# Shaping a nanobody against a helix-turn-helix protein

The surface covered by this nanobody combined helices and loops, mixing charged side chains with small nonpolar patches. It belonged to a Cro/C1-type helix-turn-helix DNA-binding protein from Bacteroidales. All structures and outcomes described here are a model's predictions, plausible but untested by experiment.

Target sequence: MEKSEVLKKIGSKISELRESRKMSLQDLCDKCDFEKPNLVRIEKGRNNLTIGTLLKICQGLDIKLVDIVDVE

Starting nanobody: QVQLQESGGGLVQPGGSLTLSCAASGYLFRNYAMGWFRQAPGKENEGVAAISAYYGTTTYADSVKGRFTISRDNAKDTVYLRMNSLKPEDTAIYYCASLAYFTLRRDAVNYWGQGTQVTVSS

Residues are numbered sequentially along each chain, without an antibody numbering scheme. The starting binder used two of its complementarity-determining regions (CDRs). CDR2 lay against the target's helical Cys58 and Gln59 and the following loop of Asp62, Ile63 and Lys64. CDR3 met the target's helical Arg21, Asp27 and Lys31, along with Met23 in a loop. Each candidate was made from the best design so far and compared with it.

## Candidate 1

Asn31 to Arg in CDR1, Ala53 to Asp in CDR2 and Tyr101 to Ile in CDR3 were checked together in silico and looked like a downgrade. The model could not place this binder reliably. Originally, its Asn31 had grazed the target's Arg21, its Ala53 had made a backbone hydrogen bond to Asp62, and its Tyr101 had rested on Met23 and Lys31. Like charges near both Arg21 and Asp62, or the missing ring, could have been responsible.

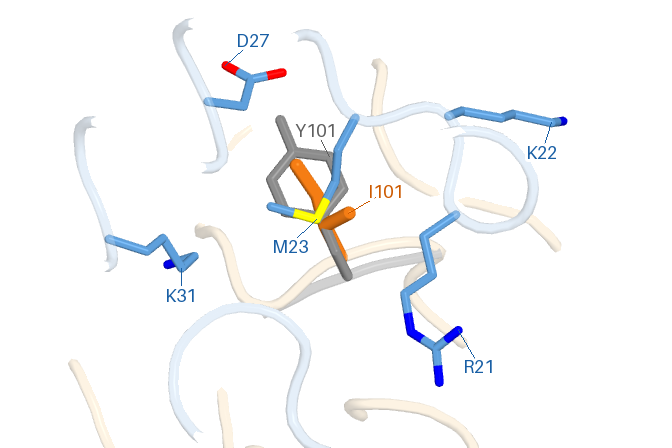
Tyr101 to Ile, laid onto the earlier pose, with the old side chain gray, the new one orange and target Arg21, Met23, Asp27 and Lys31 blue. These views use one predicted model apiece and draw its polar contacts as dashes; the text counts only contacts that most of the models share.

## Candidate 2

Tyr54 to Phe and Tyr55 to Asp in CDR2, with Ala100 to Val in CDR3, were a predicted loss for binding. No dependable pose emerged. Tyr54 had covered the target's Asp62 to Lys64, Tyr55 had lain against Cys58, Gln59 and Asp62, and Ala100 had touched Arg21. Trading a ring for a carboxylate near Asp62 was a plausible cause, although no replacement was isolated.

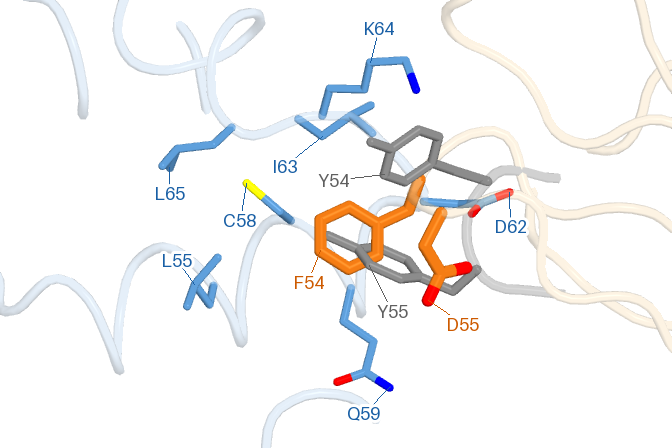
Tyr54 to Phe and Tyr55 to Asp beside target Cys58, Gln59 and Asp62 to Lys64.

## Candidate 3

Relative to the best design so far, Tyr54 to Ser in CDR2 made a poorer predicted binder. Its position on the target became uncertain. Serine retained a hydroxyl but was probably too small to replace the ring's coverage of the target's Asp62, Ile63 and Lys64.

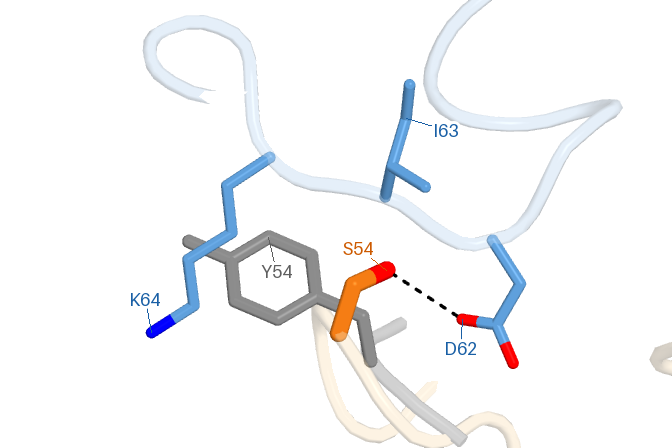
Tyr54 to Ser beside target Asp62, Ile63 and Lys64.

## Candidate 4

Given Ala100 to Gly in CDR3, the candidate was expected to roughly equal the best design so far in binding. Contact with the target's Arg21 dwindled, while the binder's Tyr101 gained contact with Asp27. The alanine methyl group apparently contributed little, or its loss was offset. Alanine was retained.

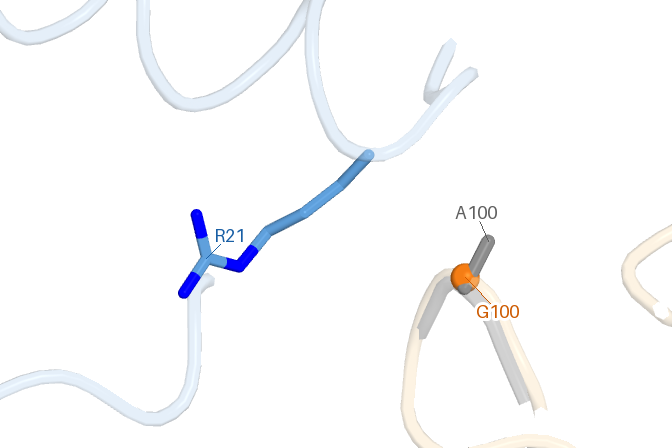
Ala100 to Gly beside target Arg21.

## Candidate 5

Under Ser52 to Ile in CDR2, modelled binding was worse. Serine had only brushed the target's Asp62, and with isoleucine the model found no convincing arrangement. A bulky, branched hydrocarbon may have crowded that carboxylate. The starting design remained the best so far.

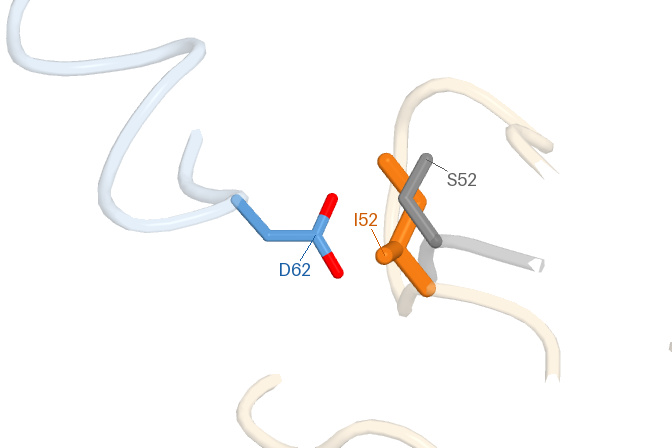
Ser52 to Ile beside target Asp62.

## Candidate 6

With Ala33 to Pro introduced in CDR1, predicted affinity rose. Alanine had made no lasting contact and proline only skimmed the target's Asp62, but the whole pose shifted. The binder's Ser52 and Phe102 settled against Asp62, Tyr101 moved from Met23 and Lys31 to Arg21, and Ala100 left Arg21. Proline restricts the backbone, so the benefit may have come from repositioning the loops. It was carried forward.

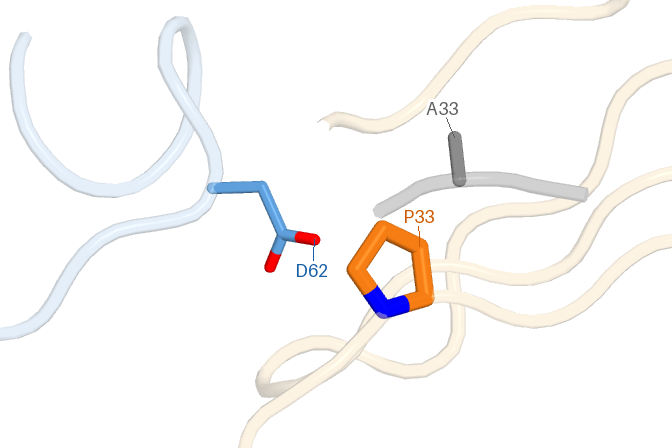
Ala33 to Pro beside target Asp62.

## Candidate 7

Checked in silico, Tyr101 to Trp in CDR3 looked like an upgrade. Where tyrosine had leaned on the target's Arg21, tryptophan spanned Arg21, Met23, Asp27 and Lys31. Its broad indole ring probably suited the methionine and the long hydrocarbon stems of arginine and lysine.

The binder also gained backbone hydrogen bonds from Tyr55 to Asp62 and Phe102 to Lys31, plus a salt bridge from Arg105 to Asp27, while Ser52 and Phe102 withdrew from Asp62. Trp101 was kept.

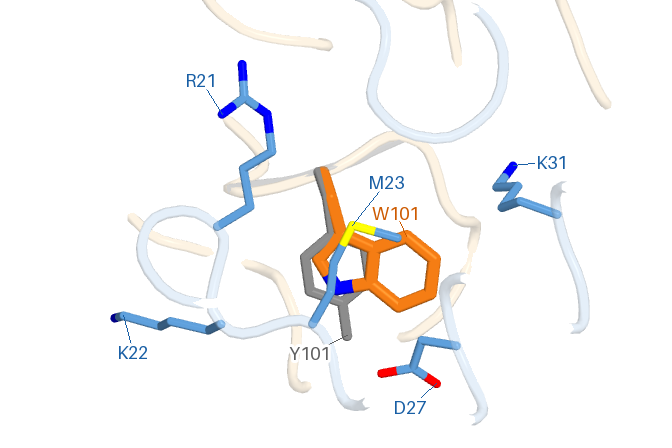
Tyr101 to Trp, with the old binder laid onto the new pose, beside target Arg21, Met23, Asp27 and Lys31.

## Candidate 8

Tyr54 to Phe, Thr57 to Arg and Thr59 to Glu, all in CDR2, were a computed gain for binding. Phenylalanine preserved the tyrosine's contacts with the target's Asp62 to Lys64, suggesting that the hydroxyl was dispensable. Neither threonine had engaged the target consistently, but Arg57 now reached the target's Gln59, and the binder's Glu59 formed a salt bridge with Lys31.

The binder's Tyr55 exchanged its Asp62 contacts for packing against Ile63, and Ala100 returned to Arg21. All three replacements were kept, their separate contributions unknown.

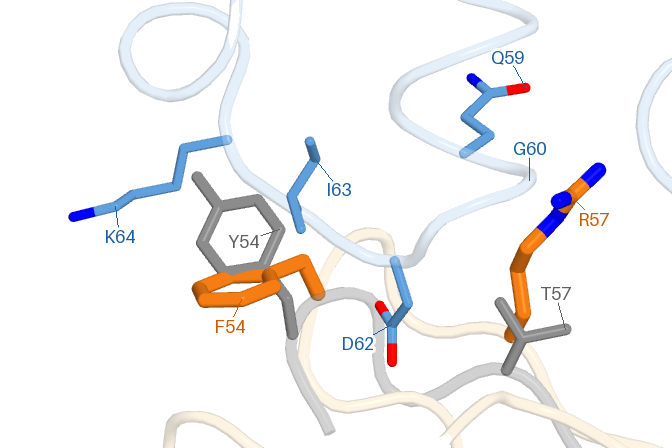
Tyr54 to Phe and Thr57 to Arg beside target Gln59, Gly60 and Asp62 to Lys64.

## Candidate 9

Pro33 to Phe in CDR1 and Tyr55 to Asn in CDR2 made a far poorer predicted binder than the best design so far. The complex could not be modelled with confidence. Phenylalanine replaced the compact proline near the target's Asp62, and asparagine removed a ring that had covered Cys58, Gln59 and Ile63. Either change might have unsettled the interface.

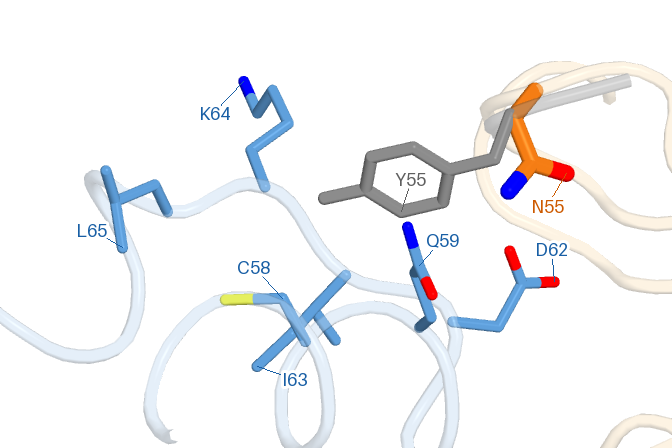
Tyr55 to Asn, laid onto the earlier pose, beside target Cys58, Gln59 and Asp62 to Leu65.

## Candidate 10

Given the reversal of Trp101 to Tyr in CDR3, the candidate was expected to fall far short of the best design so far. Tyrosine held on to the target's Met23 and Lys31 but lost Arg21 and Asp27. The smaller ring seemingly could not bridge the whole patch.

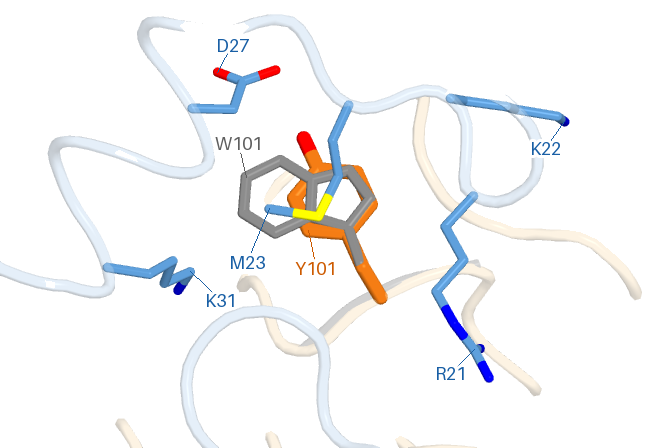
Trp101 to Tyr beside target Arg21, Met23, Asp27 and Lys31.

## Candidate 11

Under Phe54 to Leu and Arg57 to Tyr in CDR2, with Ala100 to Trp in CDR3, predicted binding was worse. Leu54 no longer reached the target's Lys64, Tyr57 kept contact with Gln59, and Trp100 met Lys22 instead of Arg21. The binder's Ser52 and Tyr55 gained hydrogen bonds to Asp62, but Tyr55 lost Cys58, Gln59 and its bond to the Ile63 backbone. The new contacts apparently did not repay those losses.

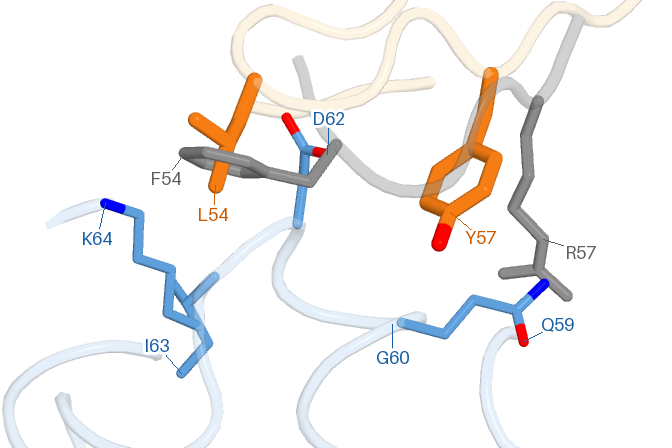
Phe54 to Leu and Arg57 to Tyr beside target Gln59, Gly60 and Asp62 to Lys64.

## Candidate 12

With Tyr55 to Trp introduced in CDR2, computed affinity held about steady. Tryptophan, which can also donate a hydrogen bond, preserved the bond to the target's Ile63 backbone and the contacts with Cys58 and Gln59. It rested against the target's Leu55 in place of Ile63, while the binder's Arg57 lost Gln59. These changes seemed to cancel, and tyrosine stayed.

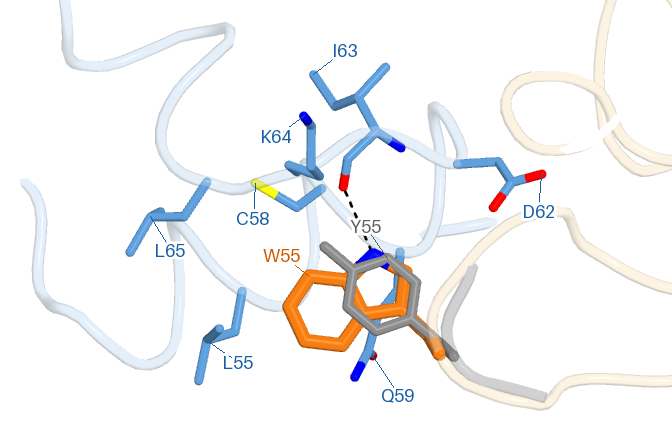
Tyr55 to Trp beside target Leu55, Cys58, Gln59 and Ile63.

## Candidate 13

Gly56 to Asp in CDR2 and Phe102 to Trp in CDR3, checked in silico, looked like an upgrade. Position 56 made no regular contact before or after. Trp102 kept the backbone hydrogen bond to the target's Lys31, added packing against Lys31 and Asp62, and hydrogen-bonded to the backbone of Gln59 and Gly60. The binder's Arg57 also gained a hydrogen bond to the target's Gln59.

The indole NH, which phenylalanine lacks, is well suited to backbone carbonyls at the end of a helix. That offered a likely explanation, though an indirect role for Asp56 could not be excluded. Both were kept.

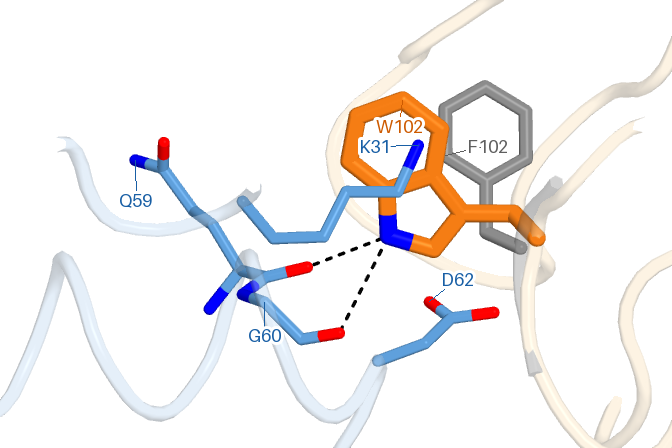
Phe102 to Trp beside target Lys31, Gln59, Gly60 and Asp62.

## Candidate 14

Phe54 to Asn, Arg57 to Asp and Glu59 to Lys, all in CDR2, were a large predicted loss for binding. No trustworthy pose remained. The replacements removed the ring over the target's Asp62 to Lys64, shortened the side chain that had bonded to Gln59, and put a positive charge where glutamate had paired with Lys31. Each could have contributed.

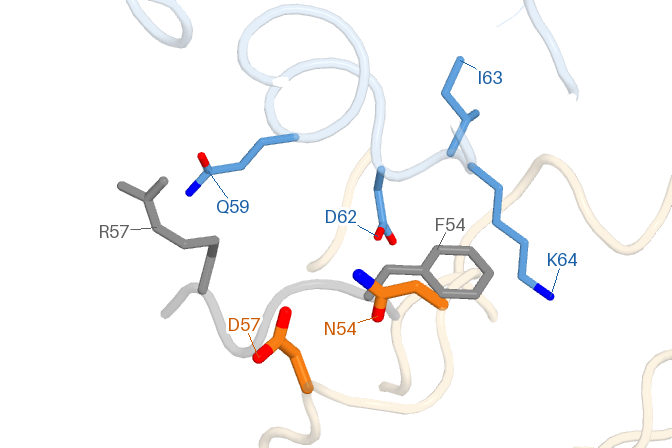
Phe54 to Asn and Arg57 to Asp beside target Gln59 and Asp62 to Lys64.

## Candidate 15

Relative to the best design so far, Phe54 to Glu in CDR2 made a much poorer predicted binder. Glutamate kept the contacts with the target's Asp62, Ile63 and Lys64, and the binder's Tyr55 gained contact with Asp62, so the contacts alone did not explain the result. A carboxylate was probably unwelcome beside acidic Asp62 and nonpolar Ile63, despite the nearby lysine.

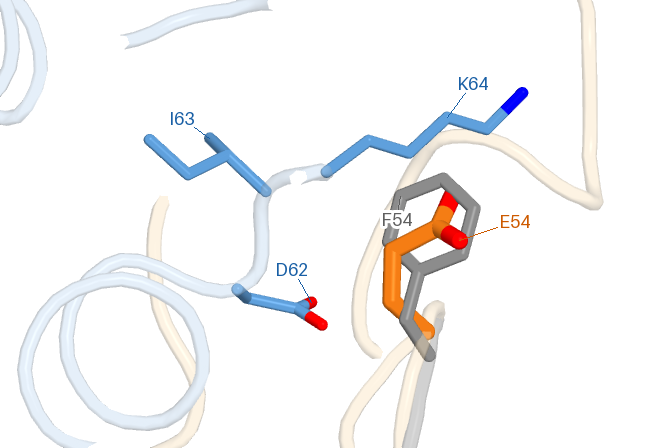
Phe54 to Glu beside target Asp62, Ile63 and Lys64.

## Candidate 16

Given Ala53 to Gly in CDR2 and Trp102 to Ile in CDR3, expected binding fell well below that of the best design so far. Glycine preserved the backbone bond to the target's Asp62. Isoleucine kept Lys31 but lost Asp62 and the bonds to the Gln59 and Gly60 backbone. The binder's Pro33 and Tyr55 moved against Asp62, and Arg57 switched its bond to the backbone of the target's Gln59. Losing the indole was the likelier cause, although glycine may also have loosened CDR2.

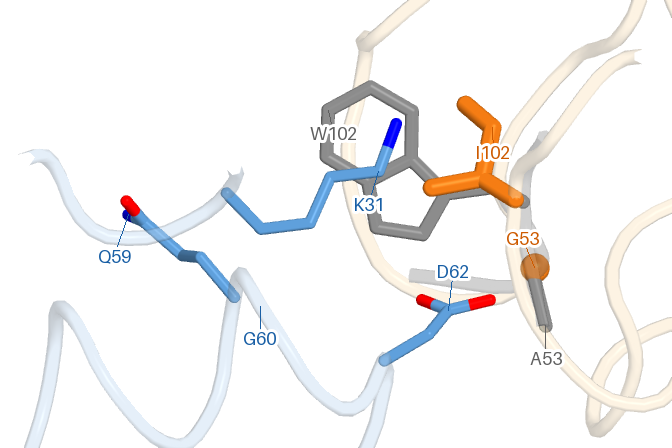
Trp102 to Ile and Ala53 to Gly, with target Lys31, Gln59, Gly60 and Asp62.

## Candidate 17

Under Phe54 to Leu and Tyr55 to Leu in CDR2, with Ala100 to Leu in CDR3, modelled binding was worse. The binder's Leu54 kept its backbone bond to the target's Asp62 but stopped packing against it, and position 55 lost its hold on Cys58, Gln59 and Ile63. Leu100 touched Lys22 as well as Arg21. Nonpolar character alone seemed a poor substitute for the two rings.

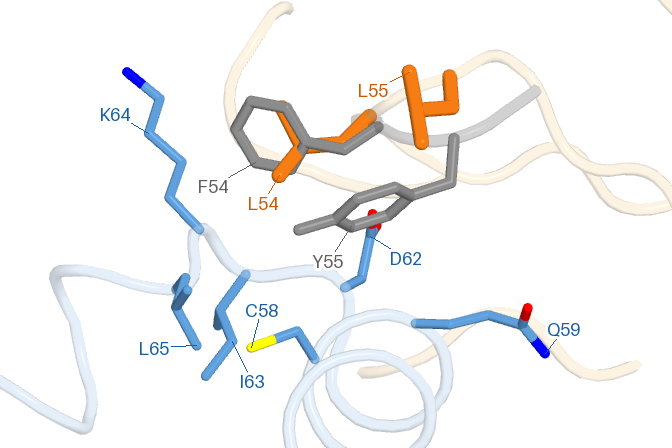
Phe54 to Leu and Tyr55 to Leu beside target Cys58, Gln59 and Asp62 to Lys64.

## Candidate 18

With Phe54 to Val in CDR2 and Arg105 to Gly in CDR3, predicted affinity fell sharply. Valine did not reach the target's Lys64, and glycine abolished the salt bridge to Asp27. The binder's Ala100 also left Arg21, while Ser52 met Asp62. Both ends of the interface had lost contacts, so the cost could not be assigned to either replacement.

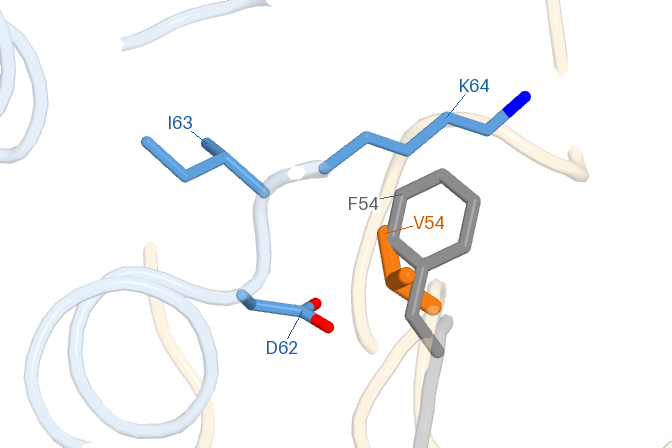
Phe54 to Val beside target Asp62, Ile63 and Lys64.

## Candidate 19

Checked in silico, Trp101 to Phe in CDR3 looked like a downgrade. Phenylalanine covered the target's Met23, Asp27 and Lys31 but missed Arg21, and the neighboring Trp102 lost its bonds to the Gln59 and Gly60 backbone. New contacts from the binder's Tyr55 to Asp62 and Ala100 to Lys22 did not appear to compensate. The larger ring may have helped position its neighbor as well as cover the patch.

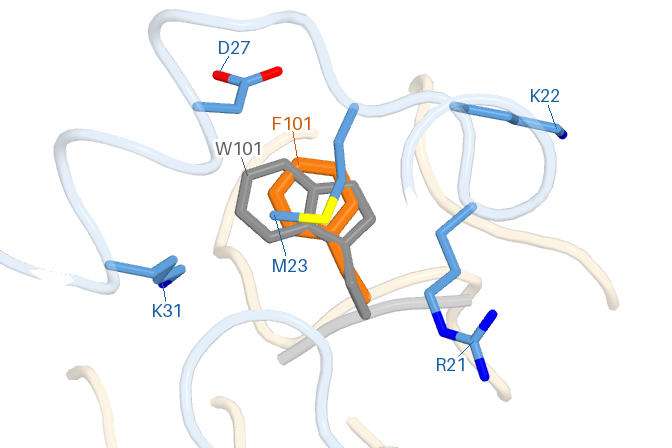
Trp101 to Phe beside target Arg21, Met23, Asp27 and Lys31.

## The resulting design

Candidate 13 was the best overall, with a confidently modelled interface and far better predicted binding than the starting nanobody. It carried Ala33 to Pro, Tyr54 to Phe, Gly56 to Asp, Thr57 to Arg, Thr59 to Glu, Tyr101 to Trp and Phe102 to Trp.

Final nanobody: QVQLQESGGGLVQPGGSLTLSCAASGYLFRNYPMGWFRQAPGKENEGVAAISAFYDRTEYADSVKGRFTISRDNAKDTVYLRMNSLKPEDTAIYYCASLAWWTLRRDAVNYWGQGTQVTVSS

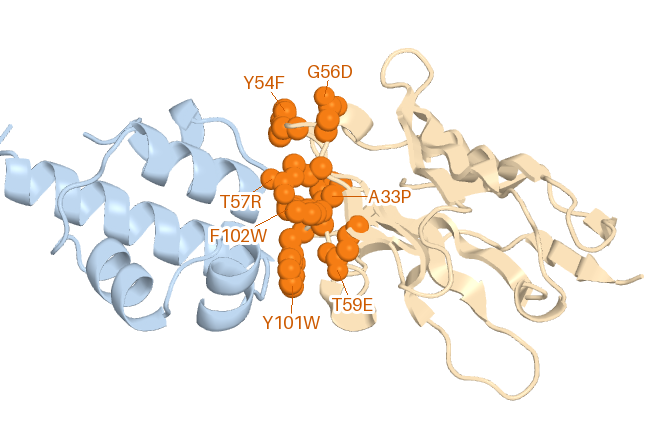
The whole final complex, with the target pale blue, the binder pale orange and side chains that differ from the start as orange spheres.

## What this target wants from a binder

The predictions favored an interface built on aromatic side chains. The clearest preference was for tryptophan at binder position 101, spanning the target's Arg21, Met23, Asp27 and Lys31 as neither tyrosine nor phenylalanine did. Tryptophan also appeared to suit position 102, combining packing with hydrogen bonds to the target's Gln59 and Gly60 backbone. Position 54 favored phenylalanine or tyrosine over the target's Asp62 to Lys64 loop. Position 55 accepted tyrosine or tryptophan, rings able to cover Cys58 and Gln59 while bonding to the Ile63 backbone.

Around these rings, the favored design paired its Arg105 with the target's Asp27, its Glu59 with Lys31 and its Arg57 with Gln59, although none of these was tested alone. Proline at binder position 33 helped, probably by adjusting the pose, and alanine or glycine sufficed at 100.

The predictions argued against isoleucine at binder position 52, serine or glutamate at 54, and a smaller ring at 101. Less conclusively, because other replacements accompanied them, they disfavored nonaromatic side chains at 55 or 102, reversed charges at 57 and 59, and loss of the arginine at 105.